The surface this antibody covers is largely helical, with exposed methionine and leucine side chains, and is bordered by loops carrying prolines and arginines. It belongs to a DUF2249 domain-containing protein from Vibrio.

The target sequence is: MVNVTYLDVSELEPPQPMREICNTLATMSKGTVLHVFHRREPVPLYDMLREKYAFQHQQLQESCHHIYIWHLGDVKCEHYVRTALHANDRT

The starting Fv is: VH: QVQLVQSGAEVKKPGSSVKVSCKASGGNFSTSLIGWVRQAPGQGLEWMGVILPILGLTDYPQRFQGRVTITADESTATAYMELRSLRSDDTAVYYCARVSFKASDIGGLDYWGQGTLVTVSS VL: DIQMTQSPSSLSASVGDRVTITCRASDMVSDYLNWYQHKPGEAPKLLIYSATSLETGVPSRFSGSGSGTDFTLTINNLQPEDFATYYCQQIRNSPFSFGGGTKVEIK

In silico complex, binder last:
């Protein structure tokens, strides 16, 4: 079973969005997907994450970004996110 | 106020290693990105890598061929940069700096240490 | 790796001049581009972040423009204290590379 932690940083001012994401990841166990709501894609963060985490991004509207982050190699979380991305498809 | 204080100058022989410390005060060390930059005499600025302490995540340029290791101790709010297999062309001033979080959520290096001169000579 | 090419490598100008420094990325960096001022014996100083945004405390005679791969730092009304070397840096993709620098000398 996959746990989902929801984190809405879309109304926070810098530096709070990055800090909230990092604090949440620091205590996130395997089997959990972090689902982030952000007004912007945090592109520079991705290179930092890739050795320990997997991630996916979906832009639903202008200033409406969803970022999914989970532990690298967690197949159940990966499947959950793939399904969630398909459900969010706006086309 | 954020302040970064680096360890003192060092003189090293080729083939040895050096470990420069960078102690942070003010701000939140654990969730800050700490980068390392060097400048050899008569040369430009060179990016050496970065650490995100709370997650233990690091990233380095390939040009150092695995010779650099960046670490952090959250309990002392101190980052370290170790450069191994020193050569004379590693003579440089080494800086640590904090990555700013601004309107784009990731910005530039807004606070810098005072620099640490490392001299590599026989 | 993304290479950053600055030009010119050096220039001389008079107080009051307008100075333009360019930076070209070898691949798309969008607006993930910073500018720094570096004087001998001092740590570098952040001037511009996100290609166009002025860092707090930096005089308004400094401005940044550009997006994607081509970027410009402009210094209007050059002052004696602006004698320094200027560097661009991209932070779109690791390694977060710097340009080669532009030395600005006051005539």
């Amino acid at each position: 079973m996959v746990n989902v932690t929801y984190l809405d940083v879309s109304e926070l001012e810098p530096p709070q969005p990055m800090r909230e994401i990092c604090n949440t990841l620091a205590t996130m166990s395997k089997g959990t997907v972090l689902h982030v709501f952000h007004r912007r894609e945090p592109v520079p963060l991705y290179d930092m994450l890739r050795e320990k985490y997997a991630f996916q991004h979906q832009q639903l509207q202008e200033s409406c970004h969803h970022i999914y982050i989970w532990h690298l190699g967690d197949v159940k979380c990966e499947h959950y996110v793939r399904t969630a991305l398909h459900a969010n498809d706006r086309t | 106020q954020v302040q970064l204080v680096q360890s003192g100058a060092e003189v090293k022989k080729p083939g040895s290693s050096v470990k420069v410390s960078c102690k942070a005060s003010g701000g939140n060390f654990s969730t800050s990105l700490i980068g390392w930059v060097r400048q050899a005499p008569g040369q430009g600025l060179e990016w050496m890598g970065v650490i995100l302490p709370i997650l233990g995540l690091t990233d380095y340029p390939q040009r150092f061929q695995g010779r650099v290791t960046i670490t952090a101790d959250e309990s002392t709010a101190t980052a370290y940069m170790e450069l191994r297999s020193l050569r004379s062309d590693d003579t440089a001033v080494y800086y640590c700096a904090r990555v700013s979080f601004k309107a784009s959520d990731i910005g530039g290096l807004d606070y810098w240490g005072q620099g640490t001169l490392v001299t590599v000579s026989s | 790796d993304i290479q950053m090419t600055q030009s010119p490598s050096s220039l001389s100008a008079s107080v009051g001049d307008r100075v333009t420094i360019t930076c070209r990325a070898s691949d798309m960096v969008s607006d993930y581009l910073n500018w720094y001022q570096h004087k001998p014996g001092e740590a570098p100083k952040l001037l511009i972040y996100s290609a166009t945004s002025l860092e707090t405390g930096v005089p308004s005679r400094f401005s940044g423009s550009g997006s994607g791969t081509d970027f410009t730092l402009t210094i209007n009304n050059l002052q004696p204290e602006d004698f320094a070397t200027y560097y661009c840096q991209q932070i779109r993709n690791s390694p977060f590379s710097f340009g080669g620098g532009t030395k600005v000398e006051i005539k």

Every structure and binding effect described here is computed, not measured. Numbering runs sequentially along each chain; antibody residues carry VH or VL, and the rest are the target's.

At the start, VH Leu33, VH Val50 and VH Leu57 gather around Met48, while CDR-H2 also lies along the helix bearing Cys22 and Ala26. In CDR-H3, VH Phe101 and VH Ile106 share Met18. The light chain meets Arg40, Val43, Pro44 and Asp47.

Trial 1 pairs VH Leu57Tyr with VH Ser104Arg and scores far below the starting design. The leucine rests against Met48, Leu49 and Lys52, and the serine grazes Arg40. The variant cannot be placed reliably, so any explanation is a guess: tyrosine may crowd the helix, or the new arginine may be repelled by Arg40.

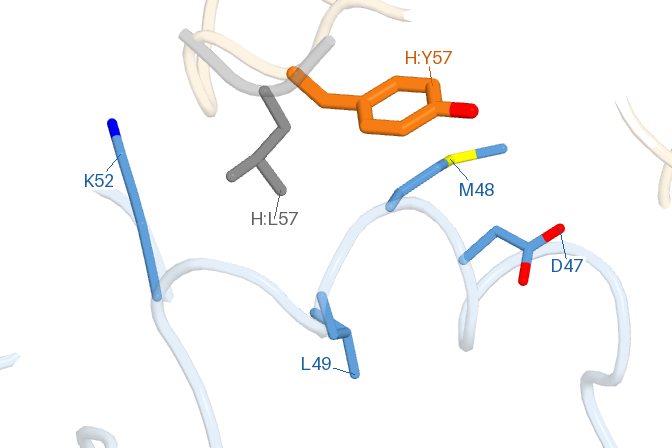
VH Leu57Tyr is shown with the old side chain gray, the new one orange, and target Asp47, Met48, Leu49 and Lys52 blue. Throughout, dashed lines are the polar contacts of just the one model drawn; the discussion ignores those that don't recur across predictions.

In trial 2, VH Leu55Ile with VL Ser94Gly is predicted to diminish binding. Isoleucine keeps the CDR-H2 contacts with Leu25, Ala26 and Lys52 and adds Tyr53. Glycine, in CDR-L3, keeps the backbone hydrogen bond to Asp47 but gives up serine's packing there. That loss, or a looser loop, could be the cost, though the two changes cannot be separated.

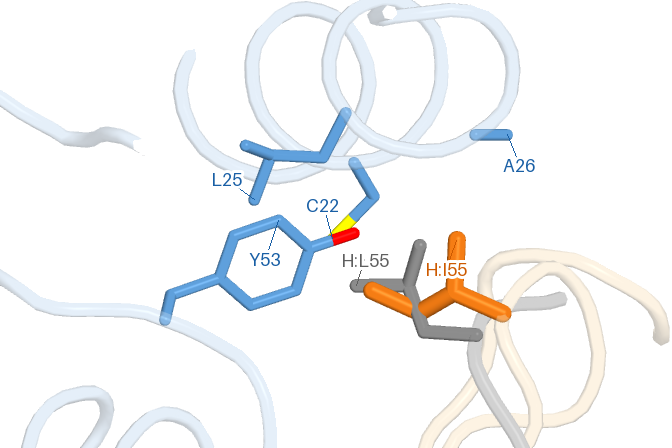
VH Leu55Ile is drawn beside target Cys22, Leu25, Ala26 and Tyr53.

Trial 3, VH Leu52Ile plus VH Lys102Val, leaves predicted binding essentially unchanged. VH position 52 trades Cys22 for Met48, while VH Ile54 picks up Cys22 and VH Leu57 moves from Met48 to Tyr53. Valine, like lysine, only brushes Pro14. The hydrophobic contacts seem mostly redistributed, and the starting design stays.

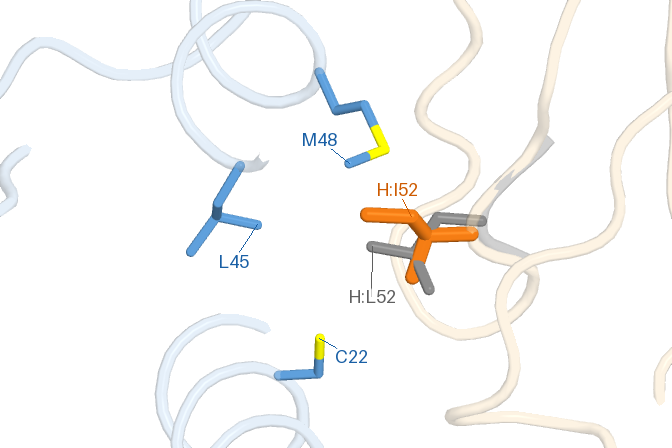
VH Leu52Ile appears with target Cys22, Leu45 and Met48.

VH Phe101Tyr and VH Ala103Trp, in trial 4, score about level with the start. Either ring at VH position 101 lies on Pro15 and Met18. Tryptophan spreads over Glu13, Pro14 and Arg39, where alanine hardly reaches the target, yet the added contact brings the pair no clear gain, and it is set aside.

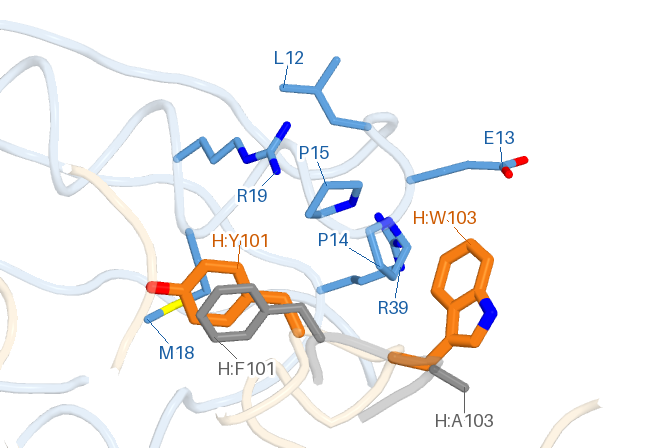
VH Phe101Tyr and VH Ala103Trp are shown near target Glu13, Pro14, Pro15, Met18 and Arg39.

Trial 5 makes one change, VL Asn93Asp, which is predicted to diminish binding. The neutral amide sits at the edge of Asp47. Replacing it with a carboxylate brings two negative charges together with almost no difference in shape, so repulsion is the likely cause.

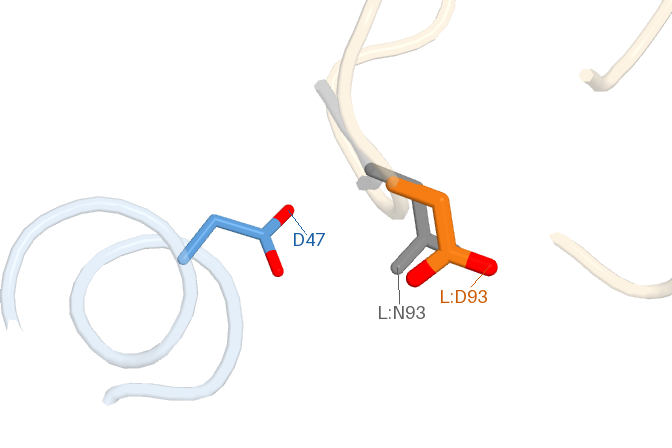
VL Asn93Asp is drawn next to target Asp47.

Next door, VL Ser94Arg in trial 6 scores below the start. Arginine retains serine's backbone hydrogen bond and packing with Asp47 and adds a salt bridge to Glu51. These contacts do not explain the result; perhaps the bridge fails to repay the cost of ordering and desolvating a long, charged side chain.

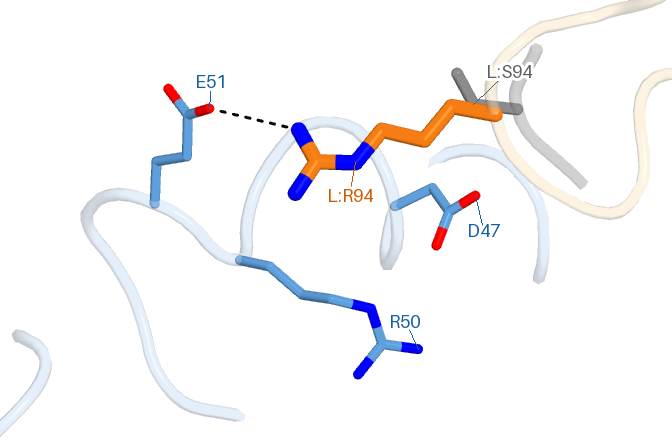
VL Ser94Arg appears with target Asp47, Arg50 and Glu51.

Trial 7 combines VH Leu55Gln and VH Ile106Glu and is predicted to diminish binding sharply. The original side chains cover nonpolar surface, leucine on Leu25 and Ala26, isoleucine on Met18 and Pro44. No dependable binding arrangement emerges for the variant. Burying an amide and a charge against such surfaces is probably expensive.

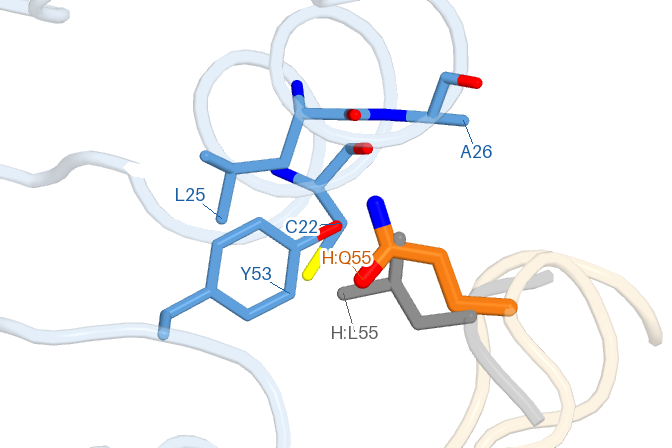
VH Leu55Gln is overlaid on the earlier design's pose, beside target Cys22, Leu25, Ala26 and Tyr53.

With VH Leu55Val and VH Phe101Tyr, trial 8 scores above the start and becomes the best design so far. Valine preserves the packing on Leu25 and Ala26 and the backbone hydrogen bond to Lys52. Tyrosine keeps Pro15 and Met18 and also reaches Arg19. Nearby, VH Thr31 and VH Ile54 gain Cys22, and VH Leu57 gains Tyr53. The smaller valine may let CDR-H2 settle closer, but neither change is tested alone.

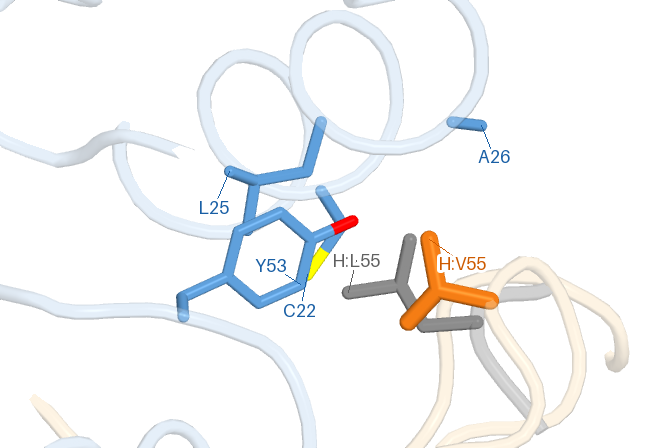
VH Leu55Val is shown against target Cys22, Leu25, Ala26 and Tyr53.

Trial 9 adds VH Ile51Asp and VH Asp59Tyr, and scores far below that design. Both original CDR-H2 residues skim Met48, the aspartate also Asp47, and the variant's position on the target is uncertain. The isoleucine may support the loop from within, a role that would suit a charge poorly, or tyrosine may simply not fit.

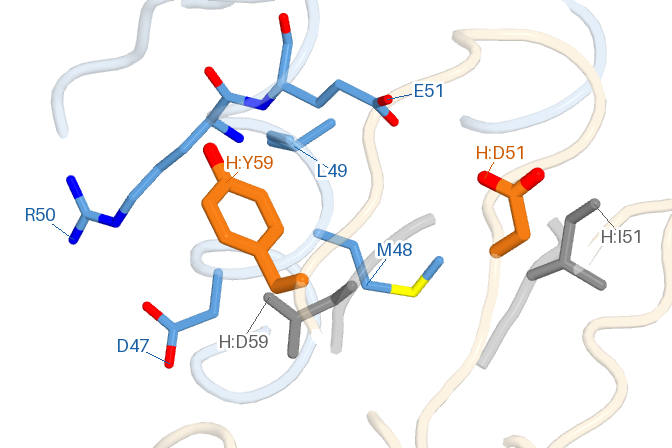
VH Asp59Tyr and VH Ile51Asp are overlaid on the earlier design's pose, with target Asp47 through Glu51.

In trial 10, VH Thr31Asp is predicted to boost binding and is carried forward. In CDR-H1, threonine hydrogen-bonds to Arg19 and touches Cys22. Aspartate instead lies against Arg19, forms a salt bridge with it and hydrogen-bonds to Asn23, one helical turn along. This pairing apparently outweighs two lost contacts, VH Ile54 with Cys22 and VH Ile106 with Leu45.

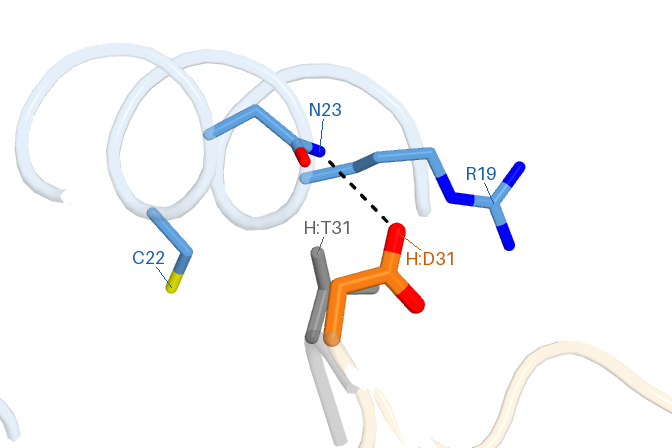
VH Thr31Asp is drawn with target Arg19, Cys22 and Asn23.

VH Lys102Trp with VL Asp31Gln, trial 11, scores far below the best design so far. The lysine scarcely meets Pro14, but the CDR-L1 aspartate forms a salt bridge with Arg40, which neutral glutamine cannot do. Without a trustworthy model of the complex, the missing charge and the bulky tryptophan both remain suspects.

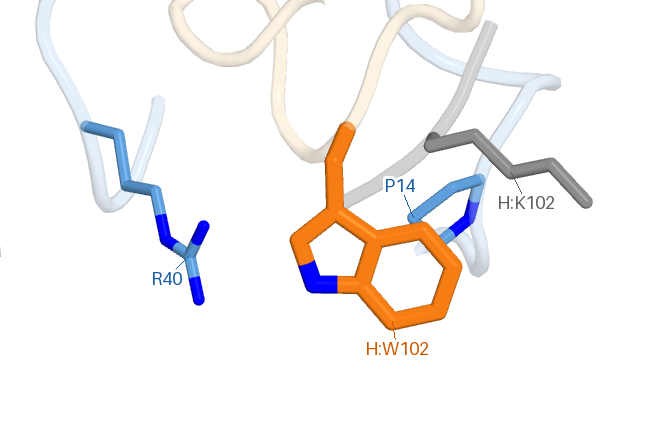
VH Lys102Trp appears beside target Pro14 and Arg40.

Trial 12 introduces VH Ile54Val and the reversion VH Tyr101Phe, together predicted to diminish binding greatly. VH position 54 shifts from Ala26 to Cys22, phenylalanine covers Pro15 and Met18 just as tyrosine does, and VH Asp31 loses its hydrogen bond to Asn23. The fit along this helix may be delicate, though such modest differences hardly account for so large a drop.

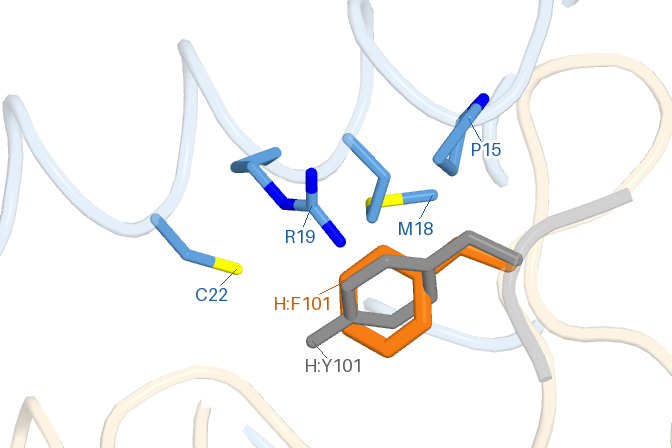
VH Tyr101Phe is shown with target Pro15, Met18, Arg19 and Cys22.

Two CDR-H1 changes, VH Asp31Phe and VH Leu33Phe, put trial 13 far below the best design so far. Phenylalanine cannot reproduce aspartate's polar bonds to Arg19 and Asn23, and a ring may be too large where leucine meets Met48. Both are inferences, since the variant finds no convincing placement.

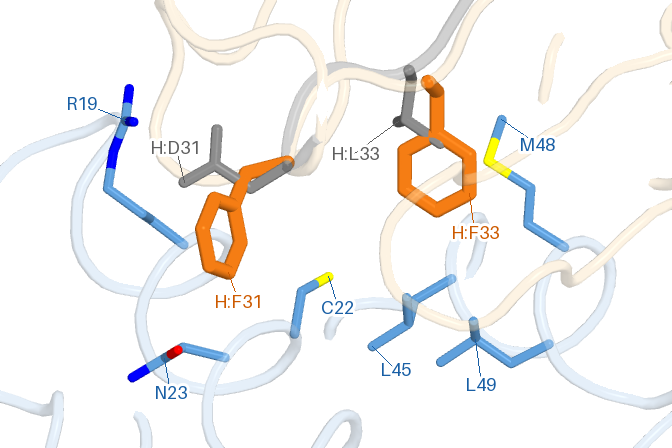
VH Asp31Phe and VH Leu33Phe are drawn near target Arg19, Cys22, Asn23, Leu45, Met48 and Leu49.

Trial 14, VH Leu33Ile with VH Gly56Asn, is predicted to diminish binding severely. Leucine's contact with Met48 gives way to no consistent contact for isoleucine, while asparagine, like glycine, stays at the fringe of Lys52. VH Leu52 turns from Cys22 to Met48, VH Val55 loses Tyr53, and the hydrogen bond from VH Asp31 to Asn23 disappears. Either the altered branching or the loss of a flexible glycine could be reshaping the loops.

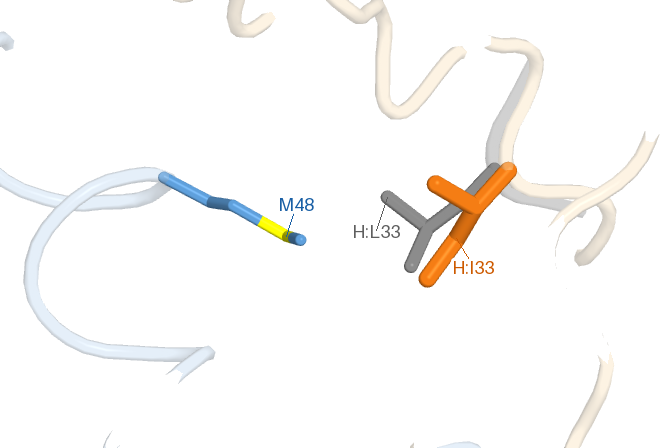
VH Leu33Ile appears with target Met48.

In trial 15, VH Ser104Asp and VL Ile91Met score above the best design so far, and both are kept. Where serine only grazes Arg40, aspartate nestles against Arg39 and Arg40 and forms a salt bridge with Arg39. Methionine, like isoleucine, makes little contact with Pro44. VL Tyr32 leaves Val43 and gains packing and a hydrogen bond with Arg40. Charge complementarity is a plausible reason, consistent with the arginine in trial 1, but neither trial isolates VH position 104.

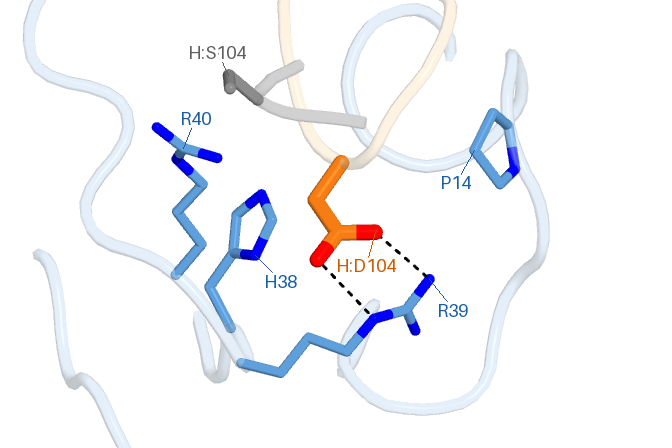
VH Ser104Asp is shown with the old binder overlaid on the new pose, beside target Pro14, His38, Arg39 and Arg40.

The best design overall carries VH Thr31Asp, VH Leu55Val, VH Phe101Tyr, VH Ser104Asp and VL Ile91Met. It scores far above the start, and its interface is modelled with confidence.

Its sequence is: VH: QVQLVQSGAEVKKPGSSVKVSCKASGGNFSDSLIGWVRQAPGQGLEWMGVILPIVGLTDYPQRFQGRVTITADESTATAYMELRSLRSDDTAVYYCARVSYKADDIGGLDYWGQGTLVTVSS VL: DIQMTQSPSSLSASVGDRVTITCRASDMVSDYLNWYQHKPGEAPKLLIYSATSLETGVPSRFSGSGSGTDFTLTINNLQPEDFATYYCQQMRNSPFSFGGGTKVEIK

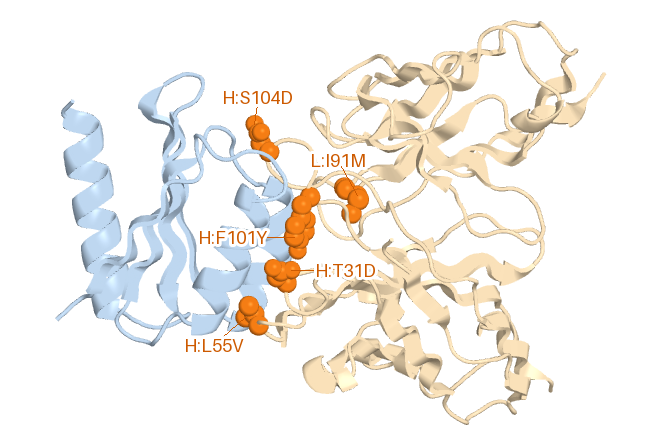
The whole final complex has the target pale blue and the antibody pale orange, with side chains that differ from the start as orange spheres.

For this target, the predictions favor a snug hydrophobic centre. Aliphatic side chains at VH positions 33, 50 and 57 surround Met48, while VH Leu52, VH Ile54 and a compact VH Val55 follow the helix from Cys22 to Ala26. An aromatic VH Tyr101 and a nonpolar VH Ile106 cover Met18 and the flanking prolines. Around that centre, they favor acids facing arginines: VH Asp31 at Arg19, the only gain traced to a single change, VH Asp104 at Arg39, and VH Asp105 and VL Asp31 at Arg40. Near Asp47, neutral VL Asn93 and VL Ser94 are preferred to the charged replacements tried.

Less certainly, because the changes come in pairs, the predictions argue against putting polar groups or bulky rings in the aliphatic centre, or removing the acids around it. Even conservative swaps in that centre may be costly, and an extra contact alone does not ensure stronger predicted binding.